The target is a bacterial HMA domain-containing protein.

Target sequence: MKKVHYDVSGLVNSESRTKLRNSLDKITGVQEVEVDINRGTVEVEFNEPATRQQIKICIENTGYDIKG

Starting antibody Fv, with each chain numbered sequentially: VH: EVQLVQSGAEVKKPGESLKISCKGSGYDFTLNPIAWVRQMPGKGLEWMGMILTDESETRYSPSFQGQVTISADKSITTAYLQWSSLKASDTAMYYCARGDLIPDNAYDYWGQGTLVTVSS VL: DIVMTQTPLSSPVTLGQPASISCRSSQSVADNKGFNALSWLQQRPGQPPRLLIYKASNRLSGVPDRFSGSGAGTDFTLKISRVEAEDVGVYYCMQLLQYPFTFGGGTKVEIK

Here is the predicted structure of the unmutated complex.
């Protein structure tokens, strides 16, 4: 089980959270997605074949910016 | 536009070494894995393995573990497939393919193939 | 390793008639969220493979709508509703649930 944590801009409401969670859930191997609107953070637990490359670009292509 | 361009056809003798290349362009090379796929003459497709191009982490099919080396040079956006000692049974077409990460596509872009012929 | 078995090995079809290709896996290729990690590829004569369908039923942009994928778990089908001359080639299913990723043996579609 691997985990990544990102600070993300654009997470402003429950619709934003749902859209992002749904996109990440489509990645094969993603287990858990925790989106915290108040902190603007995303935490993803995953197994192979999912990769951190997939998760990062998924967040960016959903329209949110990763702050580092 | 995304392109994967492979090195040209090779004619080799058994025991010789070989390194073939797959150059990616039109995207950030470090955001997508590159896989290598073998197709022996008249046969189907075989997934050989792949490389995560951000940290050069590899995954091999058990059938190819120890038989080939997959590597990448991100400064020139190129992945490689390498043999230290070719066998006649390595005669095949070799494709590279890019893993698309959004949403979760298998391999959306393929190279044109590199034909490797190994004969004595 | 997940073994992928395709039937038939060869599918001669009359132009304009449907074709149906079966793919069966030795174990479920559904992930923990119920998504099926299965793709369909087309390889025209002398060309590299081309992605048609991902996650069992999603058509890649630019793929004609006469191609459709269906199935779940261990049983999957690719259908071509009306075969055209350009559809000649070998079709492969591929599982992407676990390493090593594996292909079916291929189904040759030809006009007859």
């Amino acid at each position: 089980m691997k985990k990544v944590h990102y600070d993300v801009s654009g997470l402003v409401n429950s619709e934003s959270r749902t859209k992002l969670r749904n996109s990440l859930d489509k990645i094969t191997g993603v287990q858990e997605v925790e989106v915290d609107i108040n902190r603007g953070t995303v935490e993803v637990e995953f197994n192979e074949p999912a990769t951190r490359q997939q998760i990062k670009i998924c967040i960016e292509n959903t329209g949110y910016d990763i702050k580092g | 536009e995304v392109q994967l361009v492979q090195s040209g056809a090779e004619v080799k003798k058994p025991g010789e070494s070989l390194k073939i290349s797959c150059k990616g362009s039109g995207y950030d090379f470090t955001l997508n894995p590159i896989a290598w796929v073998r197709q022996m003459p008249g046969k189907g497709l075989e997934w050989m393995g792949m490389i995560l191009t951000d940290e050069s982490e590899t995954r091999y099919s058990p059938s190819f573990q120890g038989q080939v080396t997959i590597s990448a040079d991100k400064s020139i956006t190129t992945a490689y497939l390498q043999w230290s000692s070719l066998k006649a049974s390595d005669t095949a077409m070799y494709y590279c393919a890019r893993g698309d990460l959004i949403p979760d596509n298998a391999y959306d872009y393929w190279g044109q193939g590199t034909l490797v012929t190994v004969s004595s | 390793d997940i073994v992928m078995t395709q039937t038939p090995l060869s599918s001669p079809v009359t132009l304009g008639q449907p074709a149906s290709i079966s793919c069966r896996s030795s174990q479920s290729v559904a992930d923990n969220k119920g998504f099926n990690a299965l793709s369909w590829l087309q390889q025209r004569p002398g060309q590299p493979p081309r992605l048609l369908i991902y996650k069992a039923s999603n058509r890649l942009s630019g793929v004609p709508d006469r191609f459709s994928g269906s199935g779940a778990g261990t049983d999957f089908t690719l259908k071509i509703s009306r075969v055209e001359a350009e559809d000649v080639g070998v079709y492969y299913c591929m599982q992407l649930l676990q390493y090593p990723f594996t292909f079916g043996g291929g189904t040759k579609v030809e006009i007859k």

All structures here are predicted, and the effect of each edit is inferred from those predictions rather than measured.

## Heavy I102T

Heavy I102, in CDR-H3, rests against target I57 and C58. What happens when it becomes a smaller, more polar threonine?

Predicted binding is about the same, so the starting design remains the baseline. The threonine only grazes target N61, which suggests that the isoleucine's hydrophobic contacts contribute little here.

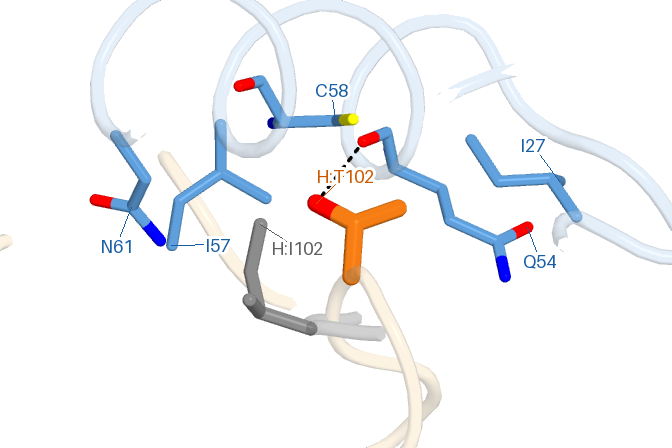
Heavy I102T, with the old side chain in gray, the new one in orange, and target I27, Q54, I57, C58 and N61 in blue. These views use one predicted model apiece and draw its polar contacts as dashes; a bond that most other predictions lack is treated as absent in the text.

## Heavy D104G

Heavy D104, in the same loop, just brushes target K26. Does replacing it with glycine matter?

The edit is computed to be neutral and is not kept. Glycine makes no consistent contact with the target, and the aspartate apparently has little to lose.

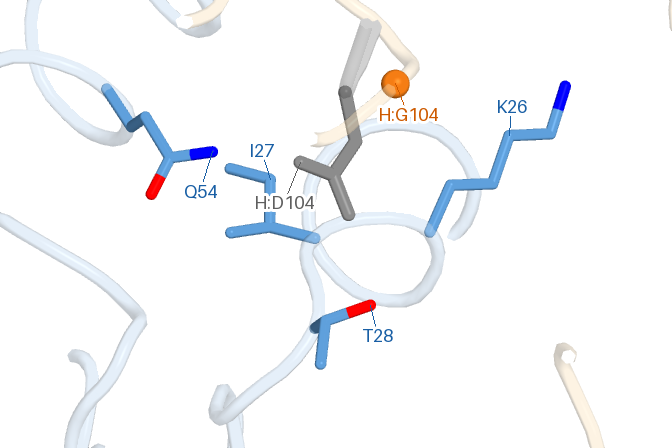
Heavy D104G near target K26, I27, T28 and Q54.

## Light Y99M

In CDR-L3, light Y99 lies against target E48 and P49. How does a flexible methionine compare with the aromatic ring?

The two are predicted to bind about equally, and the baseline keeps tyrosine. Methionine holds on to target P49 but not E48, while heavy I102 loses touch with target C58. In this setting, a nonpolar contact with the proline seems sufficient.

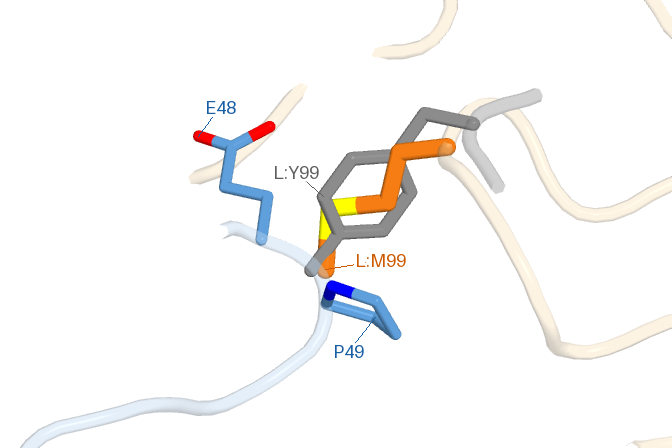
Light Y99M beside target E48 and P49.

## Heavy L31D

Heavy L31, in CDR-H1, leans on I57 in a target helix. What does a negatively charged aspartate do there?

It is predicted to improve binding, and this mutant becomes the baseline. The aspartate still sits against target I57, so the contacts alone do not explain the gain. One possibility is that a short, polar side chain better suits a surface that also carries target Q53 and K56.

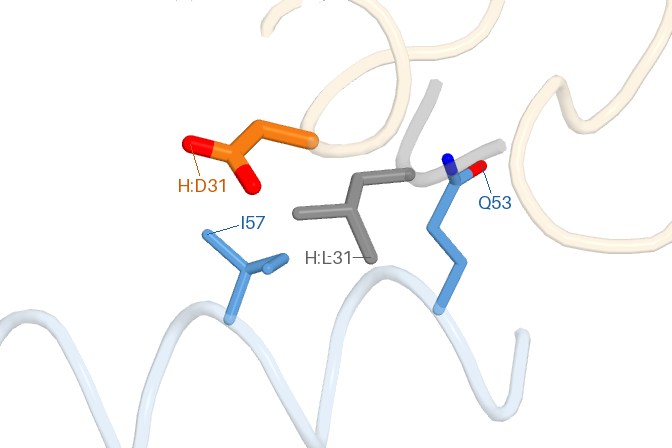
Heavy L31D with target Q53 and I57.

## Heavy Y107K

Heavy Y107 belongs to CDR-H3 but has no consistent contact with the target. What follows from changing it to lysine?

The edit is computed to be favorable and joins heavy L31D in the baseline. The lysine does not engage the target either. Elsewhere, heavy D104 gains a salt bridge to target K26, and heavy D31 comes near the like charge of target E60. The benefit is probably indirect, perhaps through the loop's position or the binder's overall charge.

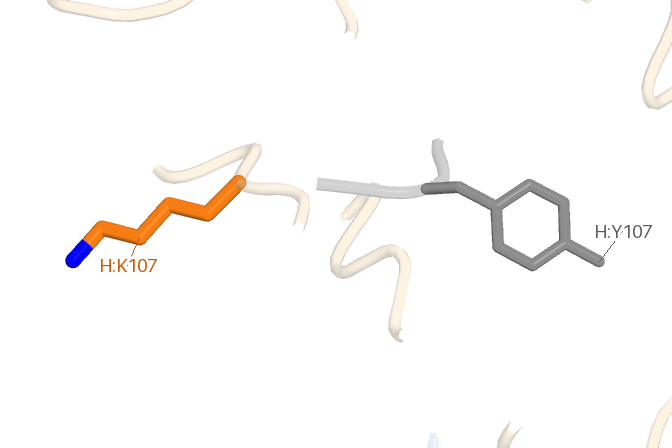
Heavy Y107K, with the old binder laid onto the new pose and no target residue close enough to draw.

## Heavy D54H

In CDR-H2, heavy D54 sits against target Q53. How does the mutant with a bulkier histidine fare?

Histidine is predicted to impair binding, so aspartate stays. The ring still meets target Q53, and heavy D31 gains a salt bridge to target K56, but heavy E55 loses its own to target R52. A small acidic residue may better suit a loop that faces this arginine.

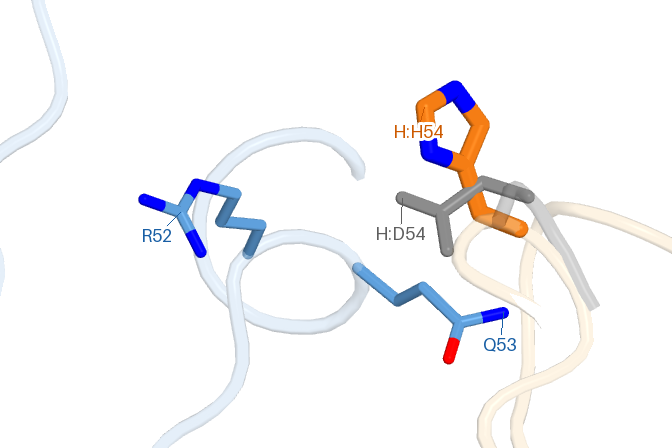
Heavy D54H next to target R52 and Q53.

## Light D31Y

Light D31, in CDR-L1, hydrogen-bonds to target T28 in the baseline. What if tyrosine takes its place?

This mutant is computed to be strongly unfavorable and is set aside. The tyrosine lies against target T28 and hydrogen-bonds to the backbone of target K26, while light K33 gains contact with target Q31. These additions apparently cannot replace a short, charged side chain bonded to the threonine.

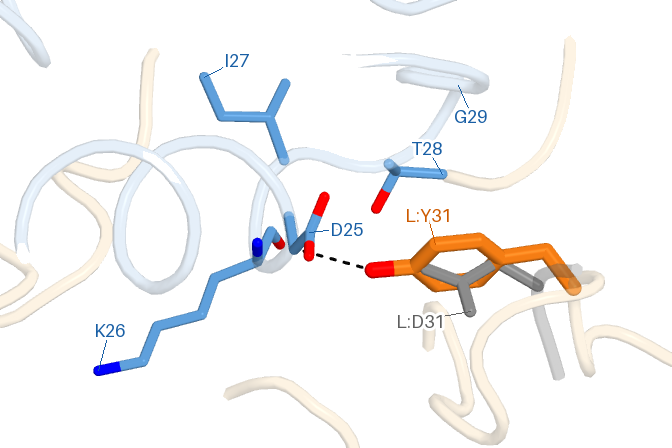
Light D31Y with the target stretch from D25 to G29.

## Light F35L

Light F35, also in CDR-L1, presses against target K26. Does a change to leucine make a difference?

Predicted binding hardly moves, and phenylalanine is retained. Leucine meets the same lysine, heavy R59 settles against target E48, and light K33 loses a hydrogen bond to the backbone of target Q31. The lysine's long carbon chain seems content with either an aromatic or an aliphatic neighbor.

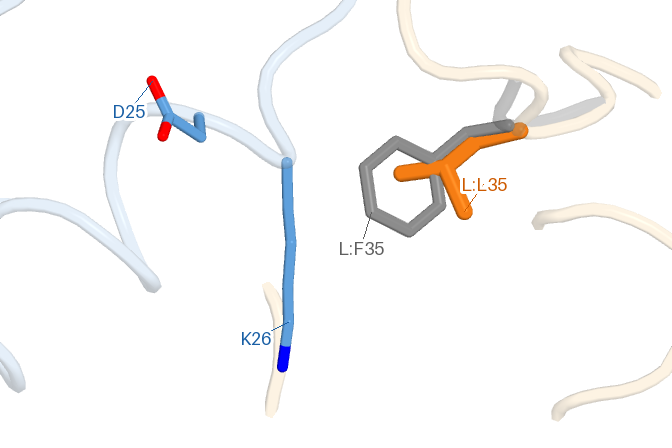
Light F35L beside target D25 and K26.

## Heavy D104G alongside L31D and Y107K

Heavy D104 now forms a salt bridge with target K26. What does glycine do in this setting?

Once again the edit is computed to be neutral, leaving the baseline unchanged. The bridge disappears, as does the one between heavy E55 and target R52. Such pairs may be worth little when water can stabilize the separate charges nearly as well.

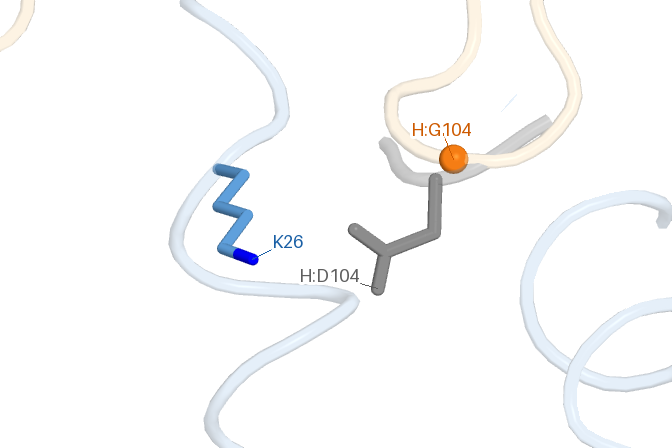
Heavy D104G with target K26.

## Light L96Y

Light L96, in CDR-L3, only skims target T28 and P49. What comes of installing a larger tyrosine?

The edit is predicted to impair binding and is dropped. Tyrosine makes fuller contact with target T28, and heavy L52 reaches target Q53. However, heavy P103 and D104 lose their interactions with target K26, and light Y99 loses a hydrogen bond to the backbone of target P49. The extra bulk may shift how the neighboring loops sit on the target.

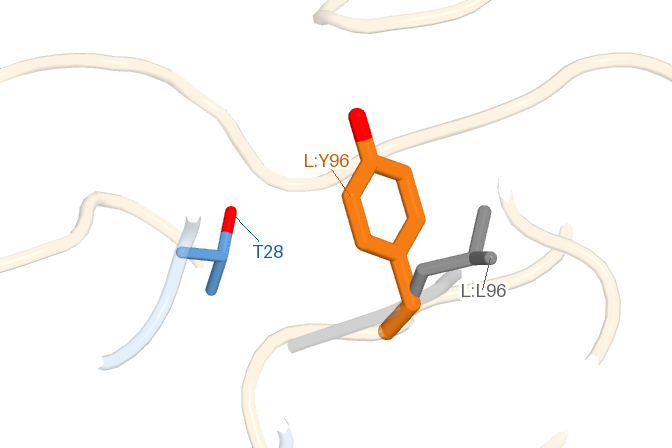
Light L96Y near target T28.

## Heavy R59Y

Heavy R59, in CDR-H2, forms a salt bridge with target E48 but also lies near the positive charge of target K2. How does an uncharged tyrosine compare?

It comes out about level in predicted binding, so arginine remains. Tyrosine hydrogen-bonds to target K2, while target R52 gains salt bridges with heavy D54 and E57 and contact with heavy E55. The lost attraction may be offset by these contacts and the relief of charge repulsion.

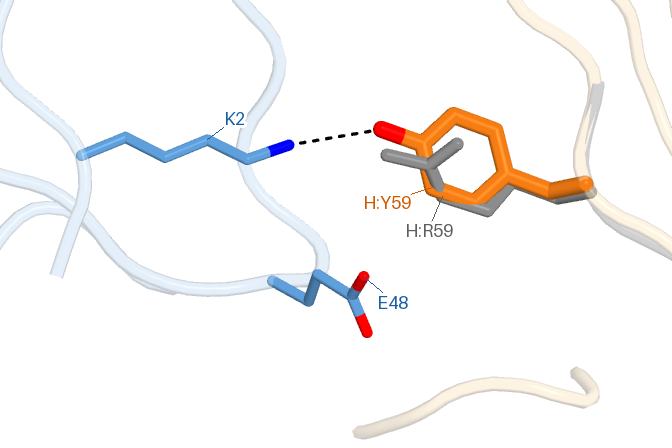
Heavy R59Y with target K2 and E48.

## Heavy L52N

In the same loop, heavy L52 rests on target T51. What is the effect of asparagine, similar in size but polar?

No clear change in binding is predicted, and the edit is not carried forward. Asparagine keeps the contact with target T51, suggesting that this spot does not demand a hydrophobic residue. Elsewhere, heavy P103 and D104 give up their interactions with target K26, and heavy D104 hydrogen-bonds to target N61 instead.

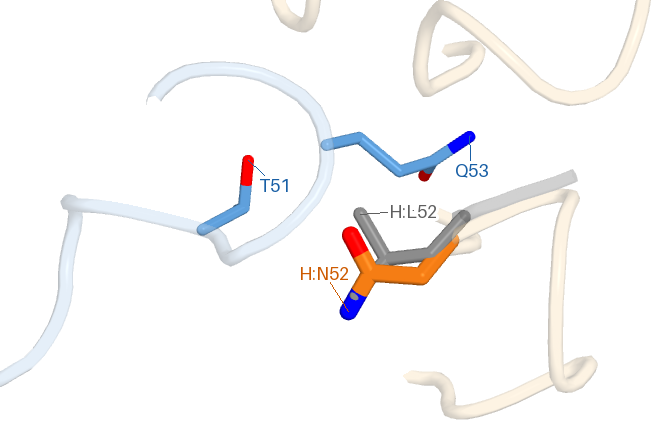
Heavy L52N beside target T51 and Q53.

## Heavy N32Y

Heavy N32, in CDR-H1, makes only glancing contact with target Q53. What happens when it becomes tyrosine?

The mutant is computed to be favorable and takes over as the baseline. The ring lies against target I57, heavy D31 gains a salt bridge to target K56, and heavy L52 meets target Q53, although heavy P103 and D104 lose their interactions with target K26. Covering the hydrophobic isoleucine with a broad ring is a likely source of the gain.

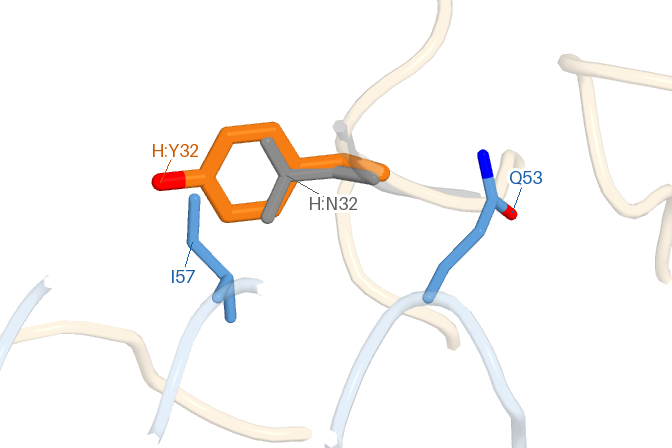
Heavy N32Y with target Q53 and I57.

## Light Y99M with the edited heavy chain

Light Y99 still lies against target E48 and P49. How does methionine fare now that the baseline carries heavy L31D, N32Y and Y107K?

This time it is predicted to impair binding, and tyrosine stays. Methionine again touches only target P49, but the heavy chain also loses contacts: D31 with target K56, L52 with target Q53, and D104 with target N61. Heavy R59 comes back near the like charge of target K2. The ring may support a pose that the starting design does not adopt, which would explain why the same edit is tolerated there.

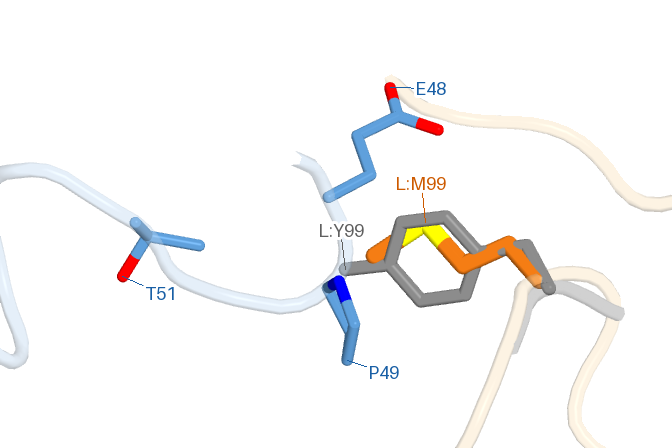
Light Y99M near target E48, P49 and T51.

## Light D31P

Light D31 both hydrogen-bonds to target T28 and nestles against it. What does a rigid proline do here?

Proline is computed to be highly unfavorable, and the baseline keeps aspartate. The new residue has no consistent target contact, light N32 loses its hydrogen bond to target Q31, and heavy I102 parts from target Q54. Proline may distort CDR-L1, but it shares with tyrosine the loss of the aspartate's bond to target T28, a plausible common cause.

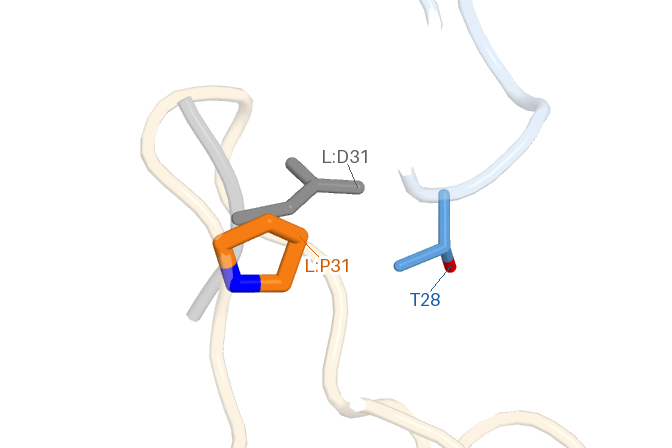
Light D31P beside target T28.

## What this target wants from a binder

The best design overall carries heavy L31D, N32Y and Y107K. It is predicted to bind far better than the starting design, and its interface is modelled with confidence.

Its sequence: VH: EVQLVQSGAEVKKPGESLKISCKGSGYDFTDYPIAWVRQMPGKGLEWMGMILTDESETRYSPSFQGQVTISADKSITTAYLQWSSLKASDTAMYYCARGDLIPDNAKDYWGQGTLVTVSS VL: DIVMTQTPLSSPVTLGQPASISCRSSQSVADNKGFNALSWLQQRPGQPPRLLIYKASNRLSGVPDRFSGSGAGTDFTLKISRVEAEDVGVYYCMQLLQYPFTFGGGTKVEIK

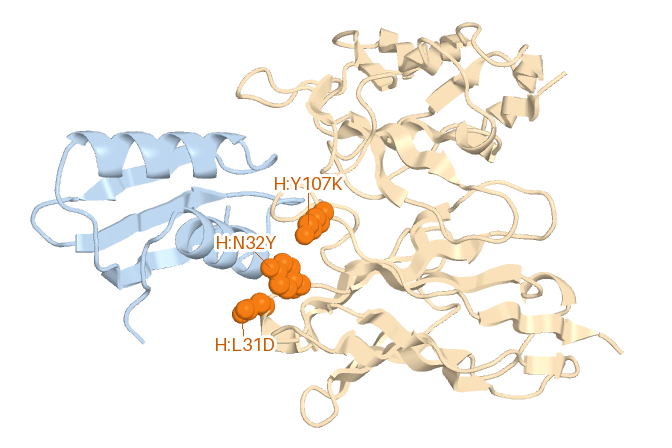
The whole final complex, with the target in pale blue, the binder in pale orange, and the side chains of heavy L31D, N32Y and Y107K as orange spheres.

The predictions favor a heavy chain fitted to the target helix bearing Q53, K56 and I57. Aspartate at heavy 31 pairs with the lysine, tyrosine at heavy 32 covers the isoleucine, and heavy T30 and T53 hydrogen-bond to the glutamine. Aspartate is preferred to histidine at heavy 54, and lysine to tyrosine at heavy 107, though the latter position makes no consistent contact.

On the light chain, the strongest predicted preference is for aspartate at 31, hydrogen-bonded to target T28. Tyrosine at light 99, against target E48 and P49, is favored over methionine once the heavy edits are present. Light 35 accepts either phenylalanine or leucine against target K26, and heavy 52, 59, 102 and 104 each tolerate the alternative tried.

The predictions argue against tyrosine or proline at light 31 and against a bulky ring at light 96. They also caution against judging an edit by its contacts alone: a mutant can touch more of the target and fare worse, or give up a salt bridge at no apparent cost.